# Editing a nanobody against a DUF6933 domain

The target is a bacterial DUF6933 domain-containing protein.

Target sequence: MQLIRCTKKLQKEIGLKNDALVQPDPTPSLLGSWHANLIIIGQSRCVLFVNDKTLFNFLIPDVPKEQFCQLDRLFRDFLQCILAEEGFDTTTTDKILQEYAEIGFANTNSKSVLGSMNDLAQHYKYHIEDAGGVHSYMIPQIVHDLNRMPMSAIAACYPIDALRELYKA

Starting nanobody, numbered sequentially along the chain: QVQLVESGGGLVQPGGSLRLSCVDSRSSRFVFSKNWYRQAPGKERELVAALAMNGRTDYADSVKGRFTISRDNAKNTVYLQMRDLKPEDTAVYYCNLEVSFRSDYNPWGQGTQVTVSS

Predicted structure:
Amino acid sequence: MQLIRCTKKLQKEIGLKNDALVQPDPTPSLLGSWHANLIIIGQSRCVLFVNDKTLFNFLIPDVPKEQFCQLDRLFRDFLQCILAEEGFDTTTTDKILQEYAEIGFANTNSKSVLGSMNDLAQHYKYHIEDAGGVHSYMIPQIVHDLNRMPMSAIAACYPIDALRELYKA
Amino acid sequence: QVQLVESGGGLVQPGGSLRLSCVDSRSSRFVFSKNWYRQAPGKERELVAALAMNGRTDYADSVKGRFTISRDNAKNTVYLQMRDLKPEDTAVYYCNLEVSFRSDYNPWGQGTQVTVSS
Repeated sequence: MQLIRCTKKLQKEIGLKNDALVQPDPTPSLLGSWHANLIIIGQSRCVLFVNDKTLFNFLIPDVPKEQFCQLDRLFRDFLQCILAEEGFDTTTTDKILQEYAEIGFANTNSKSVLGSMNDLAQHYKYHIEDAGGVHSYMIPQIVHDLNRMPMSAIAACYPIDALRELYKA
Repeated sequence: QVQLVESGGGLVQPGGSLRLSCVDSRSSRFVFSKNWYRQAPGKERELVAALAMNGRTDYADSVKGRFTISRDNAKNTVYLQMRDLKPEDTAVYYCNLEVSFRSDYNPWGQGTQVTVSS
């Protein structure tokens, strides 16, 4: 089981109760847990995901209220799509997605990742609004570009570089 | 603006085969599902086959075992292989991509006619 650590705003939107939150005992894994937050852009609910180890990140735009109960499925589907856009082959993508076959939701636990996630959220909001809103065809390019932004909390130059380093053959 | 171009339709005898193609000429985007729909005269448009990004396929009961959906990502193309065609399969076949939760942002092709007649 892998963890997605949700902010209180996101937990409320999902409808998570305290008894549904997973206690922190994560399975050792290569890519590991993620943090997630609800980001309002205009009147639209978006979900930002940030990987704890690499700060690799993506945003799911304009999530309908009824889809929040399947956020684990949305996470996997979007992650698969974004890895394909980044040029990962199917073998590596399947290896990554196997870590997330079973997802638990947990409380946040890292000021550093939350700080990075807040910085990324401001960039996502700015660029999405500049591109015409949450239905813009430019959103995959924005995700691509924001994984090529220097992040002081990681040793690699960019989040995409940190991700690739984990899966170096 | 996305353009989807279907091809491969035509007139075929019962028991025959056709392969429909749909080329997505403008896509570098998140595609959740690649779908084929059909609409017969006087009927509502119905889903025929769907291919999710994870490879899962779904078929209408009326075409299971006869139709196969597939893709060639290098060519940005989705296929519908139709075998053992019946007069009831006569319809305009439409390609559709699911790229957004809002259906009005999900592009449709113009359609290709399939006619099954002796």

All structures and outcomes here are computed, and none has been confirmed by experiment.

1. Problem: The starting nanobody is the first reference. Is a candidate with isoleucine in place of its Arg29, in CDR1, predicted to bind less well? Solution: Yes, weaker binding is predicted. The edit trades a positive charge for a branched hydrocarbon, but neither design docks convincingly, so contacts cannot explain the drop.

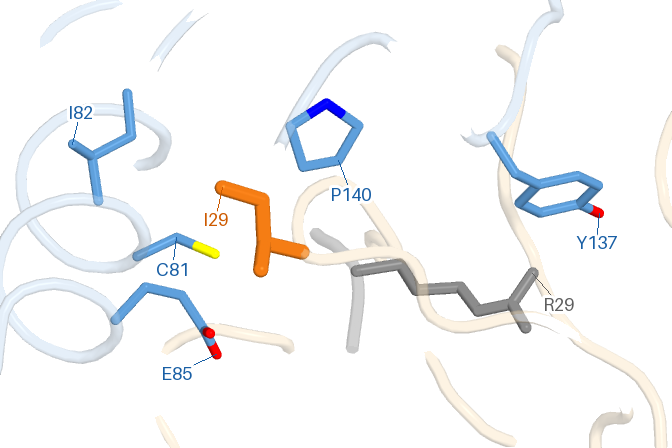
Isoleucine (orange) in place of the binder's Arg29 (gray), with target residues Cys81, Ile82, Glu85, Tyr137 and Pro140 in blue. Here and below, any dashes link polar atoms that lie close in one sampled model; the discussion ignores those that don't recur across predictions.

2. Problem: Is a candidate with threonine in place of Tyr105, in CDR3, expected to bind better or worse than the reference? Solution: Worse; predicted binding drops. Removing the aromatic ring leaves the binder's placement uncertain.

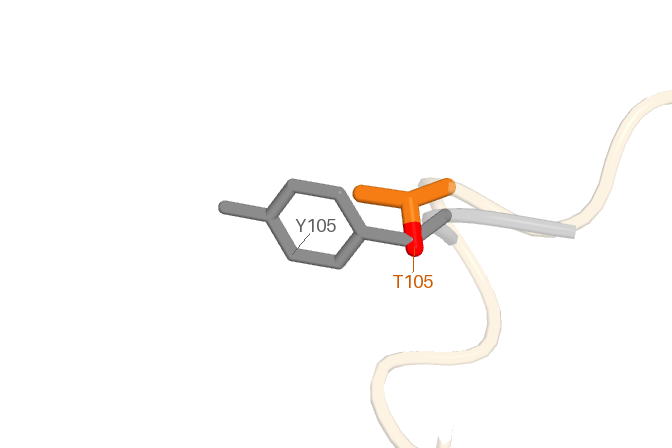
Threonine in place of Tyr105, with the old binder overlaid on the new pose and no target residue near enough to draw.

3. Problem: Does a candidate with isoleucine in place of Phe32 (CDR1), asparagine in place of Met53 (CDR2) and glutamine in place of Phe101 (CDR3) show enhanced computed affinity? Solution: No, predicted affinity is diminished. Two hydrophobic side chains turn polar, but no reliable pose emerges and no single edit can be blamed.

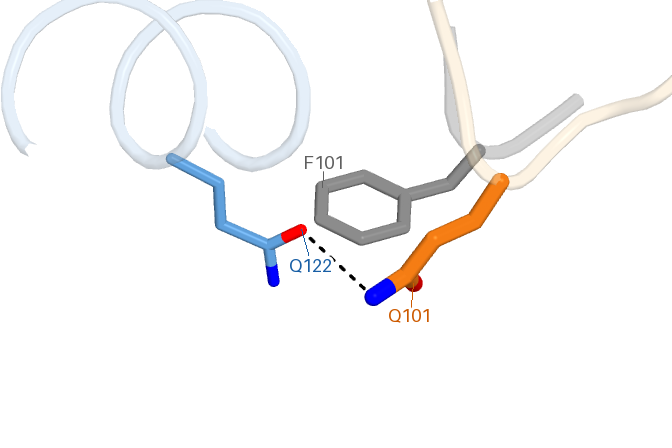
Glutamine in place of Phe101 near the target's Gln122, with the old binder overlaid on the new pose.

4. Problem: Is weaker binding expected with tyrosine in place of Phe101? Solution: Yes, weaker binding is expected. The ring stays and gains a hydroxyl, and the binder still finds no definite site.

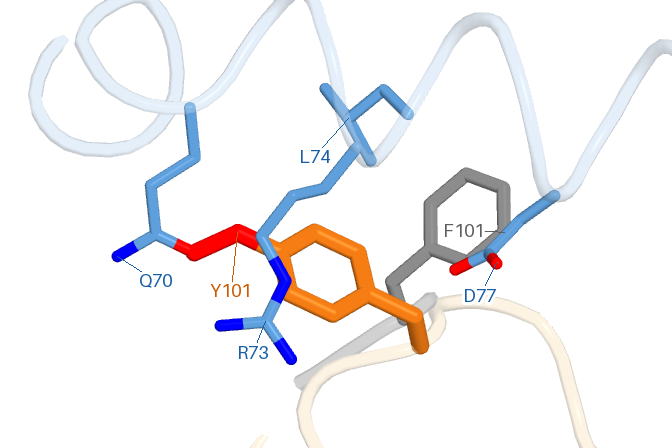
Tyrosine in place of Phe101 near the target's Gln70, Arg73, Leu74 and Asp77, with the old binder overlaid on the new pose.

5. Problem: With histidine in place of Asn54, in CDR2, is the candidate predicted to bind better or worse? Solution: Worse; modelled binding drops. A small amide becomes a larger polar ring, with no trustworthy contacts to show why that matters.

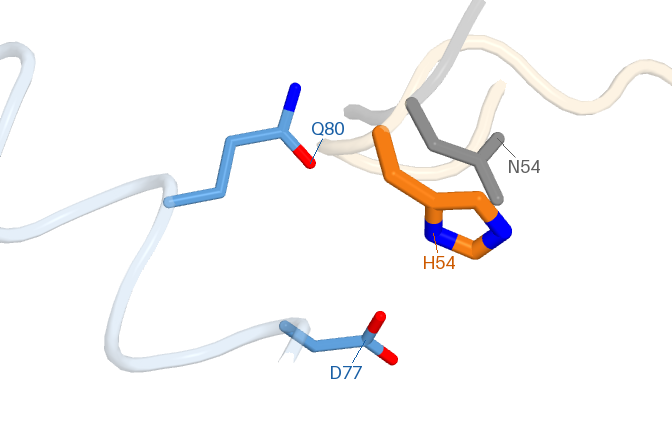
Histidine in place of Asn54, with the target's Asp77 and Gln80.

6. Problem: Does glutamate in place of Tyr105 enhance predicted affinity over the reference? Solution: No, computed affinity is diminished. Like threonine, the acidic side chain leaves the docking unresolved, so the starting nanobody remains the reference.

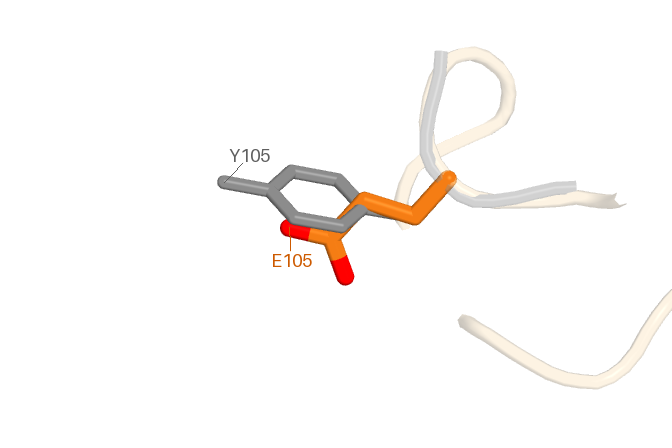
Glutamate in place of Tyr105, with the old binder overlaid on the new pose and no target residue in range.

7. Problem: Is a candidate with leucine in place of Phe101 expected to bind less well? Solution: No; far better binding is expected. The binder now takes a well-defined position, with Leu101 nestled among the target's loop residues Val63 and Pro64 and helix residues Leu74 and Phe78. This hydrophobic patch plausibly suits a compact aliphatic side chain better than the rigid ring of phenylalanine or tyrosine. This candidate becomes the reference.

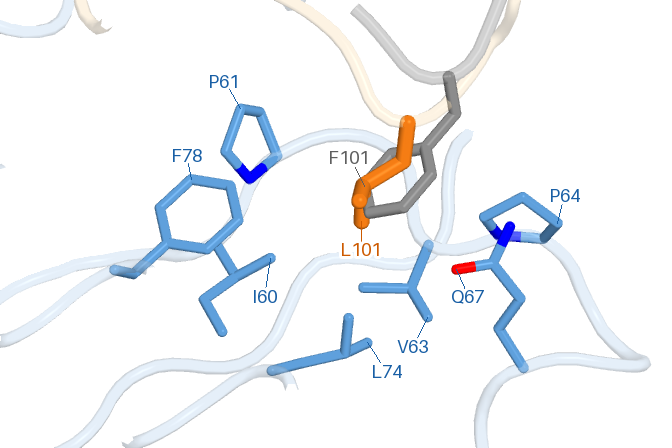
Leucine in place of Phe101, with target residues including Val63, Pro64, Leu74 and Phe78.

8. Problem: Is the candidate with histidine in place of Tyr105 predicted to bind better or worse than the reference? Solution: Worse; predicted binding drops. Both rings rest against the target's His135, so the contacts do not explain the loss. Tyrosine's larger ring may simply cover that residue better.

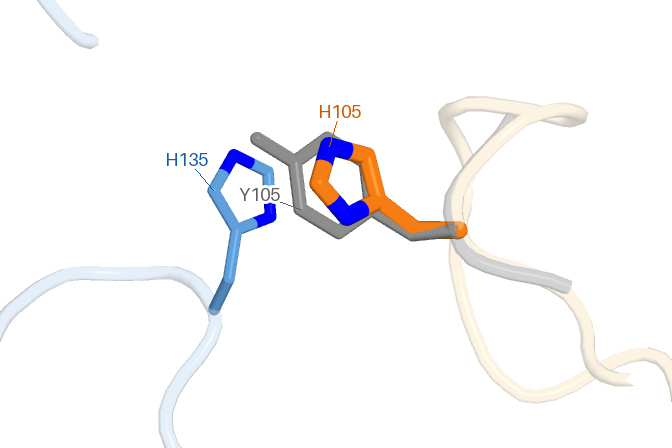
Histidine in place of Tyr105, beside the target's His135.

9. Problem: Does the candidate with methionine in place of Phe32 show enhanced modelled affinity? Solution: Yes, predicted affinity is enhanced. Methionine touches the same target helix residues as phenylalanine: Asp77, Phe78 and Cys81. The differences lie nearby, where the binder's Arg29 gains a hydrogen bond to the target's Gln141, and the binder's Phe30 leaves the target's Phe78 and reaches Val143. A slimmer, flexible side chain may let CDR1 settle more closely. The edit is carried forward.

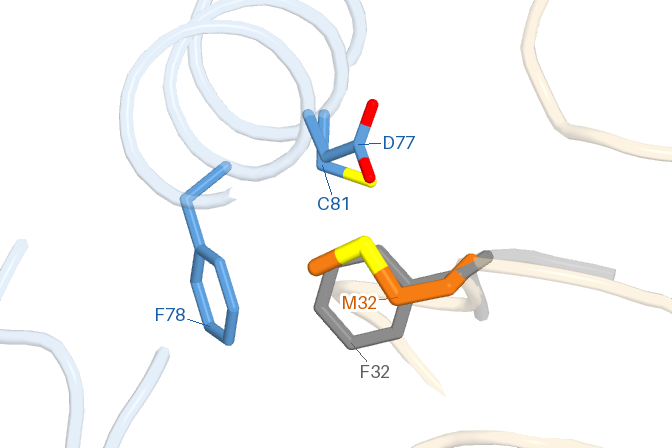
Methionine in place of Phe32, with the target's Asp77, Phe78 and Cys81.

10. Problem: Is weaker binding predicted with lysine in place of Arg26, tryptophan in place of Phe30 (both CDR1) and isoleucine in place of Met53? Solution: No; better binding is predicted. Tryptophan keeps phenylalanine's contacts with the target's Ile82, Pro140 and Val143, gives up Glu85, and adds Phe78, Cys81 and Ile139. Its broad ring thus spans a hydrophobic surface formed by two helices. Isoleucine keeps methionine's contacts with the target's Gln80 and Cys81, adds Asp77, and makes a backbone hydrogen bond to Gln80. Lysine loses arginine's contact with the target's Tyr137. The wider packing probably outweighs that loss, though no edit is isolated. All three enter the reference.

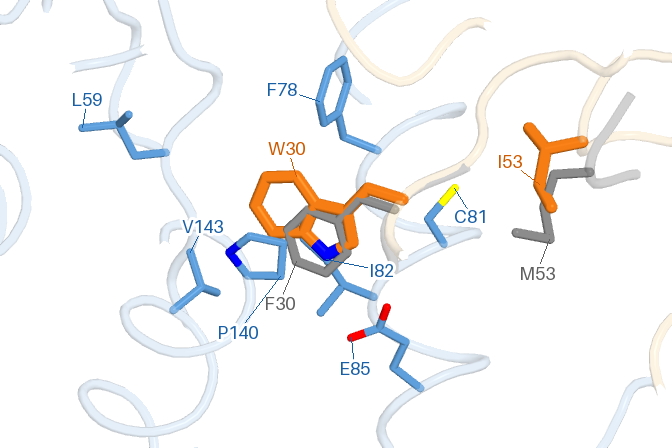
Tryptophan in place of Phe30 and isoleucine in place of Met53, with target residues including Phe78, Cys81, Ile82, Pro140 and Val143.

11. Problem: A candidate has lysine in place of Trp30, asparagine in place of Arg102 (CDR3) and leucine in place of Tyr105. Is it expected to bind better or worse? Solution: Much worse; predicted binding drops sharply, and the model can no longer place the binder reliably. In the reference, Trp30 covers a hydrophobic surface that would poorly suit lysine's charge. Arg102 lies against the target's Asp62, Pro64 and His135, forming a salt bridge with Asp62 that neutral asparagine cannot make. Tyr105 also touches that histidine. Any of these edits could contribute.

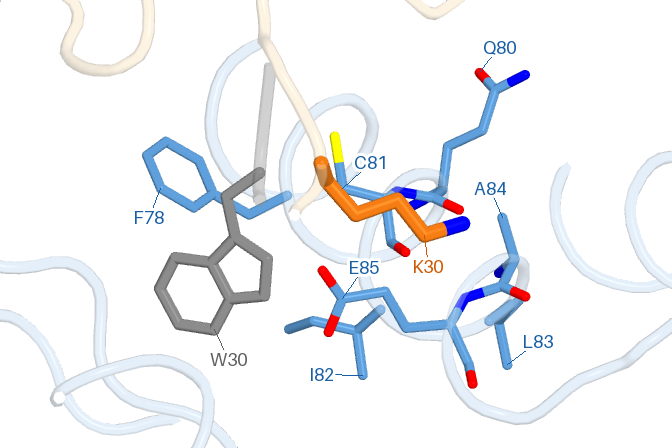
Lysine in place of Trp30, overlaid on the earlier design's pose, with target residues including Phe78, Cys81, Ile82 and Glu85.

12. Problem: Does threonine in place of Ser28, in CDR1, enhance predicted affinity? Solution: No, modelled affinity is diminished. Neither residue keeps in touch with the target, but the binder's Trp30 loses its contact with the target's Cys81. The added methyl group may nudge the loop.

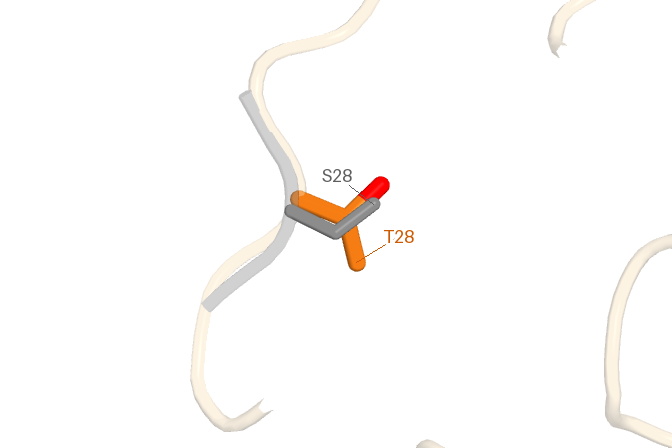
Threonine in place of Ser28, with no target residue near enough to draw.

13. Problem: Is weaker binding expected with threonine in place of Ser28, methionine in place of Lys34 (CDR1) and glutamate in place of Asp104 (CDR3)? Solution: No, comparable binding is expected. None of these positions makes a lasting target contact before or after, so it is unclear why threonine's earlier cost disappears. The reference stays.

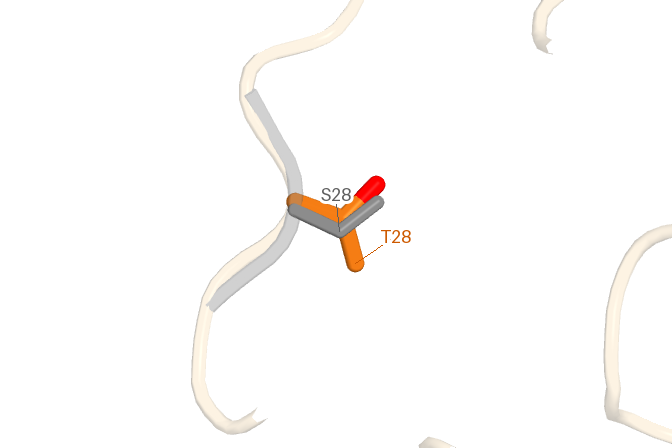
Threonine in place of Ser28 in the combined candidate, with no target residue in range.

14. Problem: With only methionine in place of Lys34, is the candidate predicted to bind better or worse? Solution: Worse; computed binding drops. Neither side chain engages the target consistently, so any effect of losing the charge is presumably indirect.

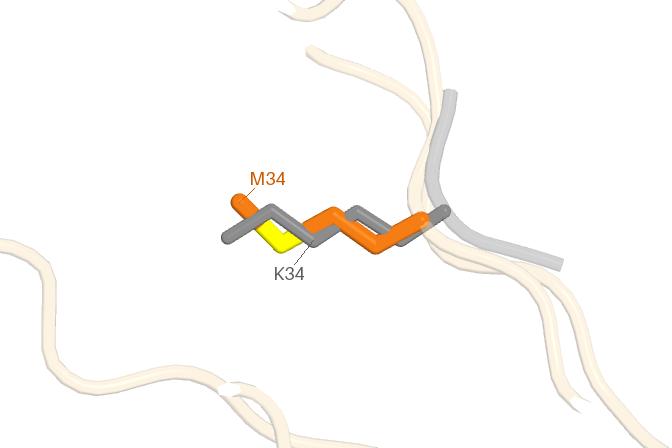
Methionine in place of Lys34, with no target residue close enough to show.

15. Problem: Does a candidate with threonine in place of Ser28, leucine in place of Met32 and glutamate in place of Asp104 show enhanced computed affinity? Solution: Yes, predicted affinity is enhanced. In the reference, Met32 touches only the target's Phe78, whereas leucine reaches Asp77 as well. Positions 28 and 104 still form no stable target contacts. A better fit of branched leucine against the helix is a reasonable inference, but that edit is never tested alone. All three are carried forward.

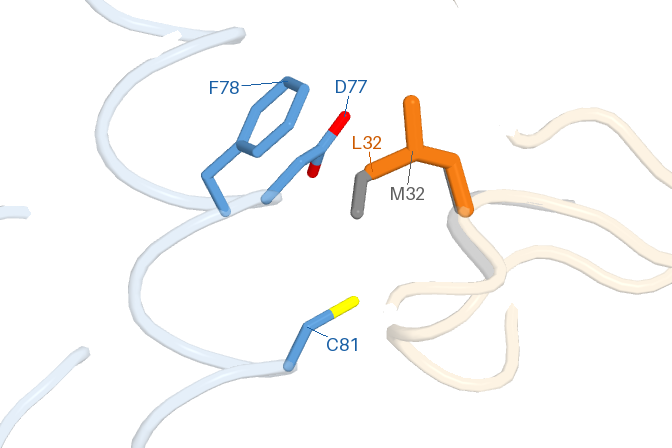
Leucine in place of Met32, with the target's Asp77, Phe78 and Cys81.

16. Problem: Is weaker binding predicted with leucine in place of Ile53, tyrosine in place of Leu101 and valine in place of Arg102? Solution: Yes, far weaker binding is predicted. Tyr101 keeps the target's Pro64 and gains Gln67, but loses Val63, Leu74 and Phe78. Val102 retains only the target's His135, forfeiting Pro64 and the Asp62 salt bridge. Leu53 picks up the target's Phe78 but loses Gln80 and the backbone hydrogen bond.

Elsewhere, the binder's Trp30 trades the target's Cys81 for Pro61 and a hydrogen bond to Glu85, while the target's Asp77 touches the binder's Asn54 instead of Leu32. The binder appears to shift, with the new contacts failing to make up for the old. The blame cannot be divided among the edits.

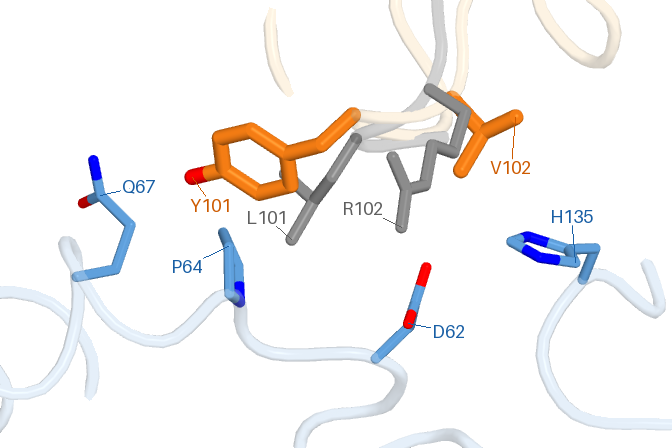
Tyrosine in place of Leu101 and valine in place of Arg102 near the target's Asp62, Pro64, Gln67 and His135, with the old binder overlaid on the new pose.

The best design overall is candidate 15, which docks convincingly and is predicted to bind far better than the starting nanobody. It carries Lys26, Thr28, Trp30, Leu32, Ile53, Leu101 and Glu104.

Final sequence: QVQLVESGGGLVQPGGSLRLSCVDSKSTRWVLSKNWYRQAPGKERELVAALAINGRTDYADSVKGRFTISRDNAKNTVYLQMRDLKPEDTAVYYCNLEVSLRSEYNPWGQGTQVTVSS

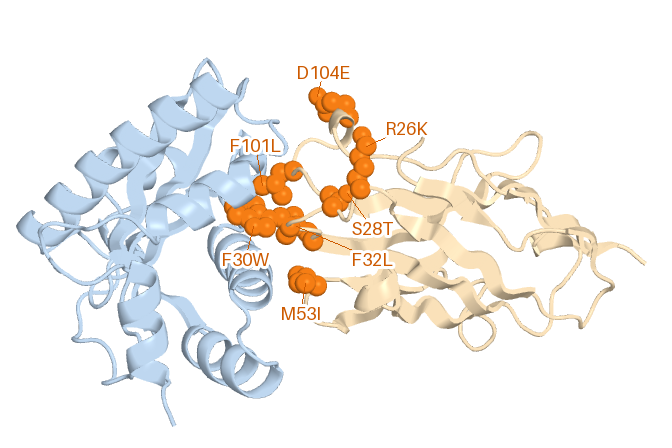
The final complex, with the target in pale blue, the binder in pale orange and side chains that differ from the start as orange spheres.

The predictions favor a binder that covers the hydrophobic surface around the target's Phe78. The clearest preference is for compact leucine at binder position 101, against the target's Val63, Pro64, Leu74 and Phe78. With less direct evidence, they favor broad tryptophan at 30, reaching from the target's Phe78, Cys81 and Ile82 to Ile139, Pro140 and Val143. They also favor methionine or leucine at 32 and isoleucine at 53, along the target helix bearing Asp77 and Gln80.

Around this core, the favored design keeps three original residues. Arg29 forms a salt bridge with the target's Glu85 and a hydrogen bond to Gln141, Arg102 pairs with the target's Asp62, and Tyr105 rests on the target's His135.

The predictions disfavor phenylalanine or tyrosine at binder position 101, phenylalanine at 32, and histidine, threonine or glutamate at 105. Combinations that remove Arg102 together with Trp30 or Leu101 fare especially badly. Even positions without steady target contacts call for care, since lone edits at 28 and 34 each weaken predicted binding.